The target is HicB, from Pseudomonadota.

Target sequence: MTYFSYKGYKGTIEPQIETGTLYGKLAFIRDLITYEADTLPKLEAEFKTSVDTYLEDCAELGKTPDTPFKGSLNIRIGEELHRRVAIASCNRSINAFICSAIQEKLDRDSTSDQTSK

Starting nanobody, numbered sequentially along the chain: EVQLLESGGGEVQPGGSLRLSCAASGFTISDAVMSWYRQAPGKQREWVSIISRLGVPHYAESVKGRFTISRDNAKNTLYLQMSSLRAEDTAVYYCARQKRTSPGIVYIGHVDYWGQGTLVTVKP

Predicted structure:
């Protein structure tokens, strides 16, 4: 989707139906920085301010700022699991298989306690 | 003098509910970005929820759909409604004021005042 971009950071653009406003957050980092405004131009200004504020705060706290996740991981899954994934992927990308598996695990963990039946 | 006083902690069965309160004094709660953190024994303090100056809530993934942050500006009090509690929710819960007060900006992890904490125990 479309992101704001500033100083190497990307920012999301999302509606807030309940308040009739816009909000966003710095994307692909662990730290949570959000910004809000009632118009798109103001939201972009708040996004840029939020990046500058984040960098200033990190310097003040002696913290290294997060860099956005690139979506690349180096993992070791062992010989047998590697073989099983390769076979299960068949003519499909192993990458696509792993992404799907990760998504399913994340979805399951986030909903398992919410859906007490 | 800024003070944050949490209450409402206690023991609860799995699946149960509790409401935590944080009475604020020395400042007007609606002028601040307010948050809840928690710390389980032997673990690092972690962010749970935050409410912006505009009243917009945000939640950690582990508590989305189960916890609700709110405030009562007339009572100068922050709340955390916890439901569907699990053993992993056992922790000391801290009310916090974020250092940045810029409207429309929330930055997790830069706290200038902490409450003393209230213990929540979810029995296994």
């Amino acid at each position: 989707m479309t992101y704001f971009s500033y100083k190497g950071y990307k920012g999301t653009i999302e509606p807030q139906i309940e308040t009739g406003t816009l909000y966003g957050k710095l994307a692909f980092i662990r730290d949570l920085i959000t910004y809000e405004a009632d118009t798109l131009p103001k939201l972009e200004a708040e996004f840029k301010t939020s990046v500058d504020t984040y960098l200033e705060d990190c310097a003040e706290l002696g913290k290294t700022p997060d860099t956005p996740f690139k979506g690349s991981l180096n993992i070791r899954i062992g010989e047998e699991l590697h073989r099983r994934v390769a076979i299960a992927s068949c003519n499909r990308s192993i990458n696509a298989f792993i992404c799907s598996a990760i998504q399913e695990k994340l979805d399951r963990d986030s909903t398992s306690d919410q859906t007490s039946k | 003098e800024v003070q944050l006083l949490e209450s409402g902690g206690g023991e609860v069965q799995p699946g149960g509910s509790l409401r935590l309160s944080c009475a604020a004094s020395g400042f007007t709660i609606s002028d601040a970005v307010m948050s809840w953190y928690r710390q389980a024994p032997g673990k690092q303090r972690e962010w749970v929820s935050i409410i912006s100056r505009l009243g917009v809530p945000h939640y950690a993934e582990s508590v989305k759909g189960r916890f609700t942050i709110s405030r009562d500006n007339a009572k100068n009090t922050l709340y955390l409604q916890m439901s569907s509690l699990r053993a992993e929710d056992t922790a000391v819960y801290y009310c916090a004021r974020q250092k940045r007060t810029s409207p429309g900006i929330v930055y997790i992890g830069h706290v200038d005042y902490w409450g003393q904490g209230t213990l929540v125990t979810v029995k296994p």

All structures and outcomes described here were predicted by a model rather than measured, and real binding may differ.

## Design 1: V56H

The first mutation put histidine in place of V56, a binder CDR2 residue that rested against target Q16 and E36. The design ranked about level with the starting nanobody, which remained the incumbent. H56 kept both contacts and hydrogen-bonded to each, but a backbone hydrogen bond between binder I108 and target L32 disappeared. The gain and loss may have offset each other.

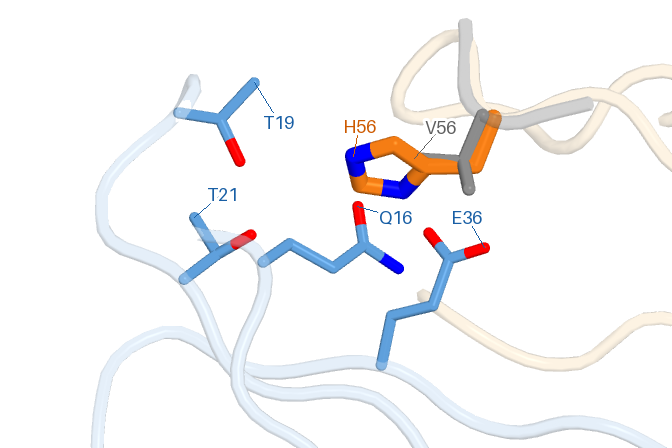
V56H beside target Q16, T19, T21 and E36, with the old side chain in gray, the new one in orange and target residues in blue. Only one of the repeated predictions is pictured each time, with dashes for its possible hydrogen bonds; the text goes by what most predictions agree on, which may be fewer bonds.

## Design 2: L54T

Also in CDR2, binder L54 lay against target E36 and was changed to threonine. The calculation showed no real preference, so leucine stayed. T54 replaced the packing with a hydrogen bond to the same glutamate, apparently an even trade.

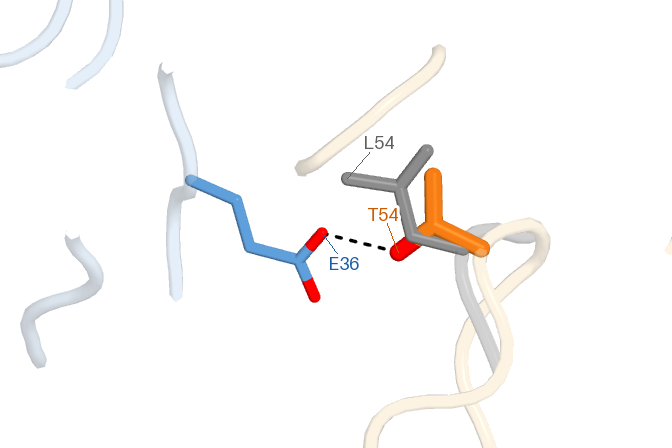
L54T next to target E36.

## Design 3: G109I

G109, in the binder's CDR3, only grazed target L61. Mutating it to isoleucine was predicted to impair binding, and the change was dropped. The model could not place this variant reliably. A branched side chain may have crowded the loop or restricted a backbone shape that glycine allowed.

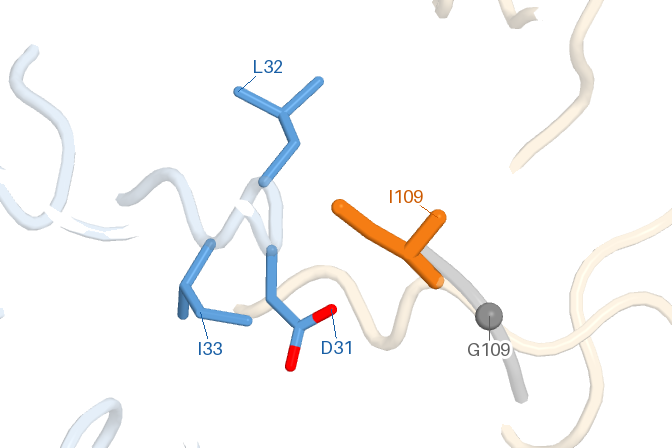
G109I with target D31, L32 and I33.

## Design 4: S52T

Binder S52 in CDR2 hydrogen-bonded to target E36, and mutation to threonine added a methyl group while preserving the hydroxyl. This design was favored by the calculation and became the incumbent.

T52 kept the hydrogen bond and also packed against E36, a snugger fit that may explain the gain. Elsewhere, binder V56 reached target Y23, and binder Y107 reached target L61 and K63. In exchange, binder G104 and V106 lost their backbone hydrogen bonds to target E36 and T34, and binder I105 left target T49.

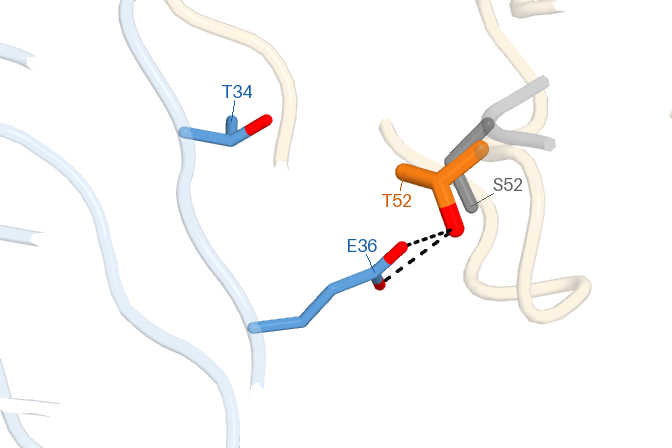
S52T alongside target T34 and E36.

## Design 5: V106K

Lysine replaced binder V106, a CDR3 residue in light contact with target I33 and T34. The result was expected to be a far weaker binder than the incumbent and was set aside. No dependable binding geometry emerged. A long, charged side chain may be hard to accommodate where the loop runs close to the target.

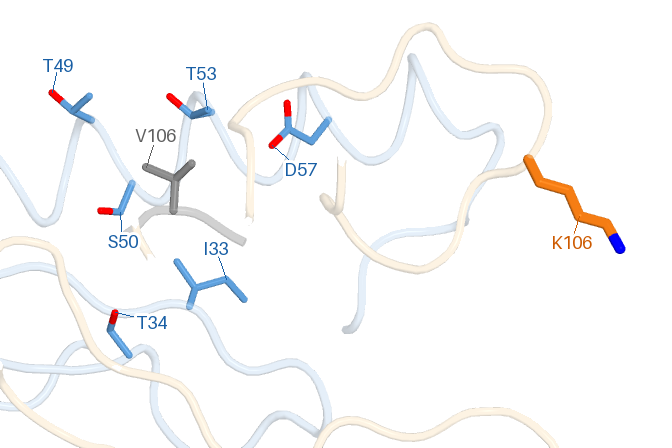
V106K overlaid on the earlier design's pose, near target I33, T34, S50 and T53.

## Design 6: H110Y

Binder H110 in CDR3 hydrogen-bonded to target D57 and leaned on both D57 and L61. With tyrosine there, the design ranked worse, and histidine was retained. The complex was too uncertain for contacts to be read, but the larger ring plausibly could not reproduce the bond to the aspartate.

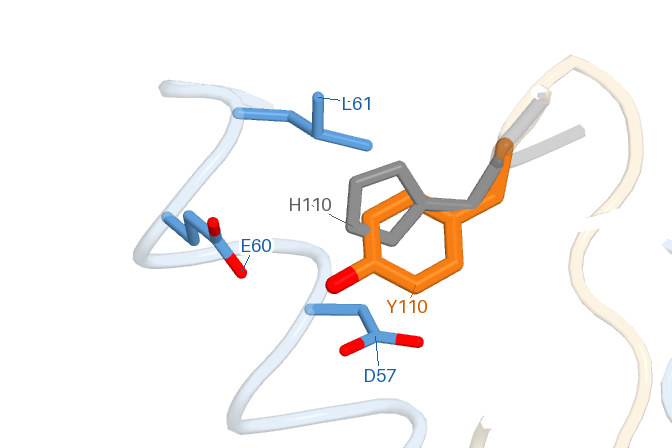
H110Y superimposed on the earlier design's pose, with target D57, E60 and L61.

## Design 7: T52S and R53N

Two CDR2 mutations came together: binder T52, bonded to and packed against target E36, reverted to serine, and binder R53, which skimmed E36, became asparagine. The calculation strongly disfavored the pair, and neither was kept. No trustworthy pose was found. The reversion presumably surrendered the earlier gain, and removing a positive charge near E36 may have added to the cost.

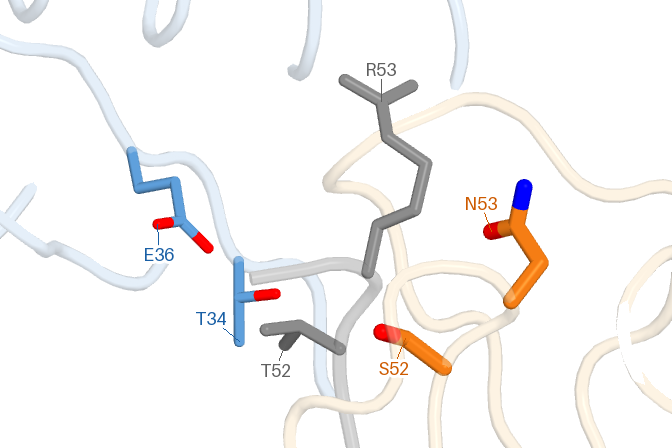
T52S and R53N near target T34 and E36.

## Design 8: P103I and G104E

In the binder's CDR3, P103 became isoleucine and G104 became glutamate. They had made only glancing contact with target E46 and T34, respectively. Predicted binding was severely impaired, leaving the incumbent in place. The model offered no convincing placement. Proline and glycine both have unusual backbone preferences, so the loop may have lost its shape, though neither mutation could be blamed alone.

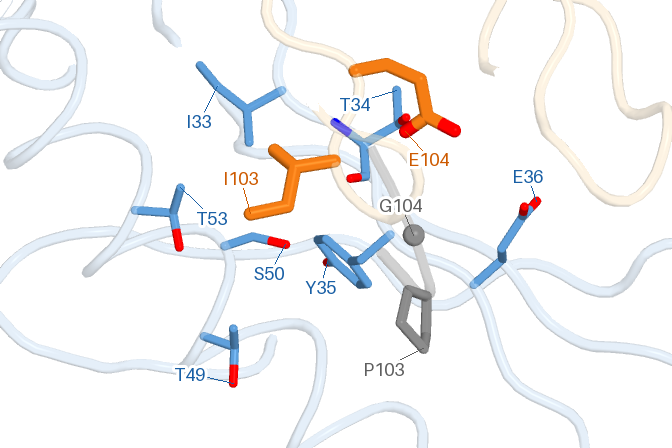
P103I and G104E laid onto the earlier design's pose, with target T34, E36, S50 and T53 among the residues shown.

## Design 9: T52H and Y107R

Histidine replaced binder T52, the partner of target E36. Arginine replaced binder Y107, whose CDR3 ring sat among target D31, I33, Y54, L61 and K63. This combination ranked far worse and was discarded. Without a reliable pose, this design alone could not show which mutation was responsible.

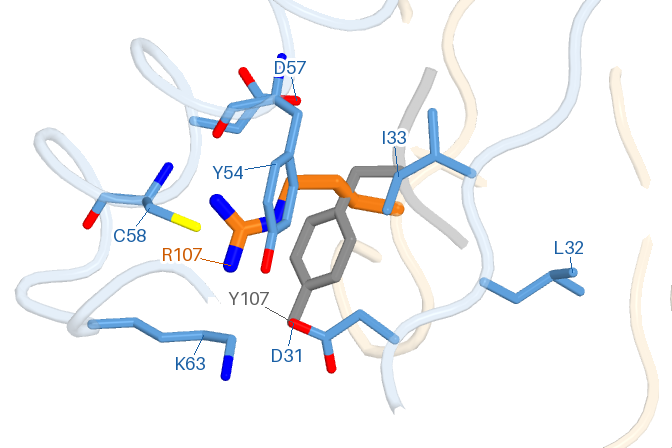
Y107R overlaid on the earlier design's pose, among target D31, I33, Y54, D57 and K63.

## Design 10: Y107R

Binder Y107 was next mutated to arginine by itself, removing the ring from that same target patch. Predicted binding was essentially unchanged, and the incumbent stood.

R107 formed salt bridges with target D31 and D57 and touched L61, but lay near the like charge of target K63. Binder R100 also lost its salt bridge to D57, and binder T52 and H110 lost some packing, so the changes probably canceled. By inference, the previous drop came from T52H, alone or in combination.

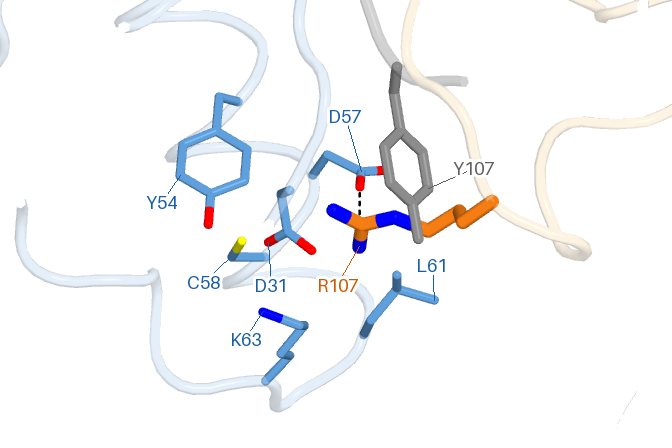
Y107R with the old binder laid onto the new pose, near target D31, D57, L61 and K63.

## Design 11: V56H and I108A

Binder V56, now against target Q16 and Y23, again became histidine. In CDR3, binder I108, which had no consistent target contact, was trimmed to alanine. Together they were predicted to improve binding, and both entered the incumbent.

H56 hydrogen-bonded to target Q16, T21 and E36 while staying against Y23, a sensible match for polar strand residues. Binder Y107 gained a hydrogen bond to target D57, while binder R100 lost its bridge to D57 and binder H110 left target L61. Since V56H had been neutral earlier, the gain may have depended on T52, A108 or both.

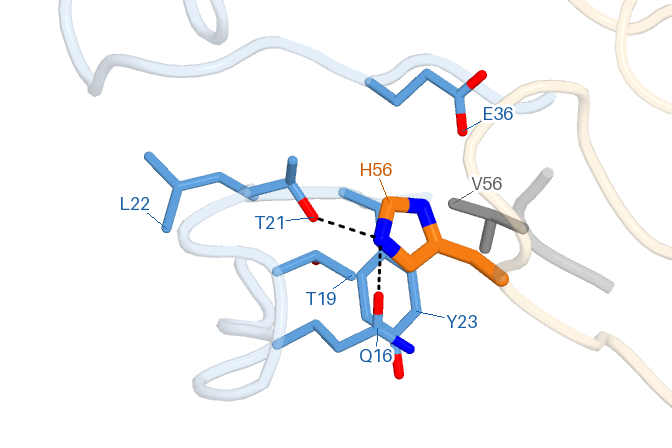
V56H facing target Q16, T21, Y23 and E36.

## Design 12: P103L

By now, binder P103 in CDR3 nestled against S50 and T53 on a target helix. Leucine in its place was heavily disfavored by the calculation, so proline remained. The binder shifted, leaving L103 only brushing target E36, E46 and T49. Binder H56 lost its hydrogen bonds to target T21 and E36, and binder I50 separated from target L32. Proline's compact, rigid ring probably helped seat the whole interface.

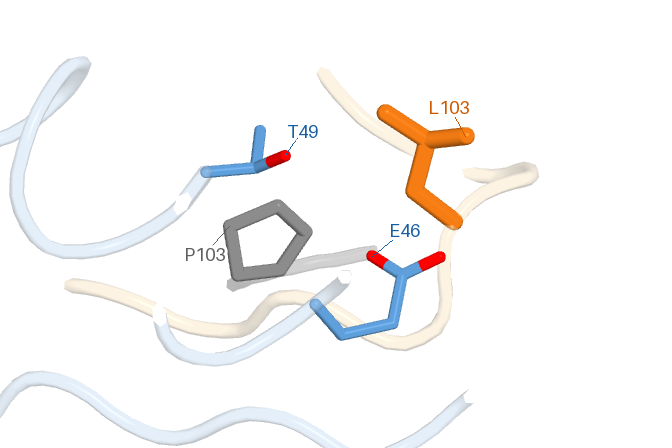
P103L with the old binder superimposed on the new pose, beside target E46 and T49.

## Design 13: H58F and H110R

Binder H58 in CDR2, which contacted target Y23, K25, L32 and T34, became phenylalanine. Binder H110, hydrogen-bonded to target D57, became arginine. Expected to be a stronger binder, this design took over as the incumbent.

F58 kept the same neighbors, whose nonpolar portions may suit a more hydrophobic ring. R110 formed salt bridges with target D57 and E60 and lay along L61, and binder R100 regained its bridge to D57. A flexible cation plausibly fitted this acidic helix better than tyrosine had, but neither mutation was tested alone.

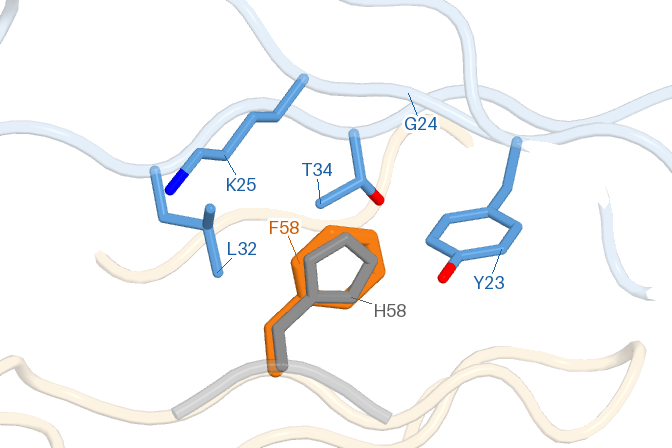
H58F amid target Y23, K25, L32 and T34.

## Design 14: T52D and Y107H

Aspartate replaced binder T52 beside target E36. Histidine replaced binder Y107, which contacted target Y54, L61 and K63 and hydrogen-bonded to D57. The design ranked much worse than the incumbent and was dropped. Its pose was unresolved. Repulsion between D52 and the target glutamate was a plausible cause, although H107 may have contributed.

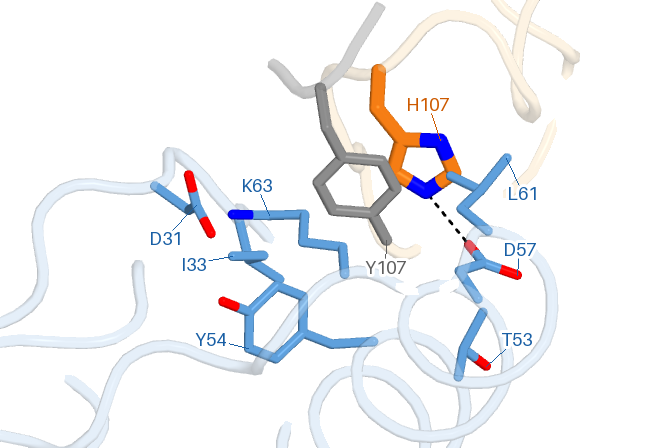
Y107H near target Y54, D57, L61 and K63.

## Design 15: H56R and R110H

Binder H56, hydrogen-bonded to target T21 and E36, became arginine, while binder R110, bridged to target D57 and E60, reverted to histidine. The calculation disfavored the exchange, and it was not adopted. R56 contacted target Q16 and hydrogen-bonded to Y23 but no longer engaged T21 or E36. H110 offered a hydrogen bond to D57 in place of the salt bridges. Either loss could explain the decline.

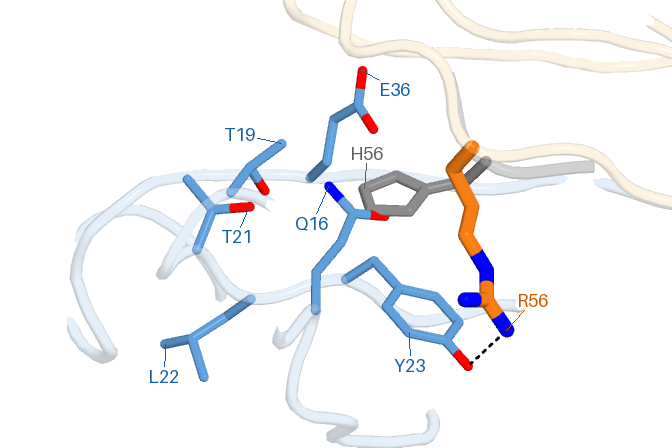
H56R beside target Q16, T21, Y23 and E36.

## Design 16: T52K and P103F

Lysine replaced binder T52 at target E36, and phenylalanine replaced binder P103, which touched target I33, S50 and T53. A much weaker binder was predicted, and the incumbent was kept. No credible pose resulted. Lysine could in principle pair with E36, but both new side chains may have been too large, as leucine had already suggested at position 103.

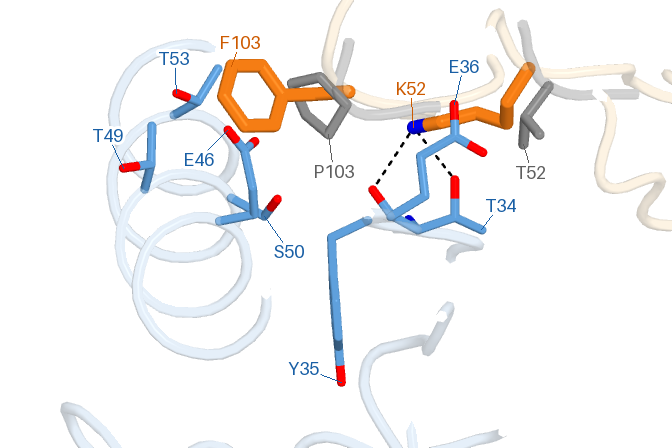
T52K and P103F with target T34, E36, S50 and T53 among the residues shown.

## Design 17: Y107I

Binder Y107, lying against target Y54, D57, L61 and K63 and hydrogen-bonded to D57, was mutated to isoleucine. The design ranked better and became the incumbent. I107 retained only target Y54 and K63, while neighboring binder I105 gained contact with Y54. The smaller hydrophobic residue may have let CDR3 settle more closely, though the contacts did not fully explain the gain.

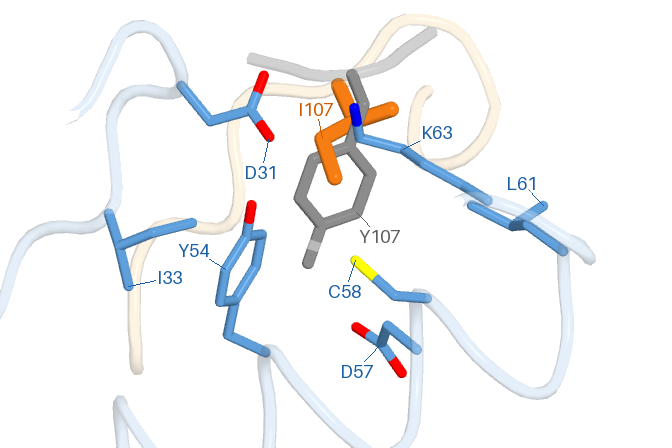
Y107I among target I33, Y54, D57, L61 and K63.

## What the predictions favored

Design 17 was the best overall, carrying S52T, V56H, H58F, Y107I, I108A and H110R. It ranked far better than the starting nanobody, and its interface was predicted with moderate confidence.

Final sequence: EVQLLESGGGEVQPGGSLRLSCAASGFTISDAVMSWYRQAPGKQREWVSIITRLGHPFYAESVKGRFTISRDNAKNTLYLQMSSLRAEDTAVYYCARQKRTSPGIVIAGRVDYWGQGTLVTVKP

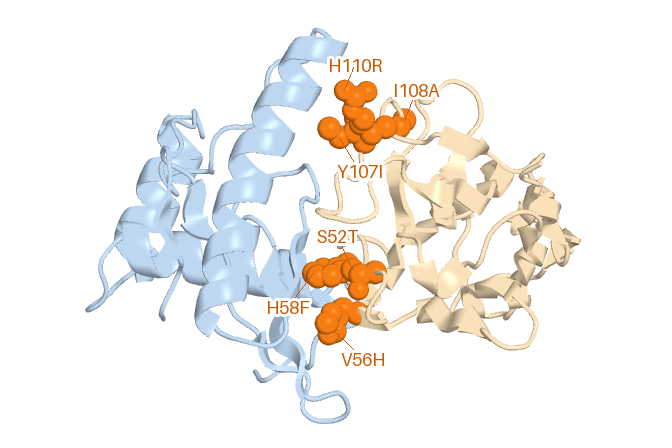
The final complex, with the target in pale blue, the binder in pale orange and side chains that differ from the start as orange spheres.

Against the target's strands, the predictions favored a CDR2 that combined hydrogen bonds with close packing. Binder position 52 did best with threonine, small and able to bond to target E36. Histidine at binder 56 reached target T21 and E36, and phenylalanine at binder 58 covered target Y23, K25, L32 and T34, although each improved the ranking only as part of a pair.

In CDR3, the favored design kept binder P103 against the target helix, with binder G104 and V106 making backbone hydrogen bonds to target T34 and L32. Hydrophobic binder I105 and I107 met target Y54. Positive charges at binder R100 and R110 matched target D57, with R110 also reaching E60, whereas arginine at binder 107 brought no net benefit.

The predictions argued against leucine at binder 103, lysine at 106, isoleucine at 109 and tyrosine at 110. Every design with a bulky or charged residue at binder 52 also fared poorly, though each carried a second mutation. Sparse contact was a poor guide to tolerance: replacing CDR3 residues that scarcely met the target produced some of the steepest predicted losses.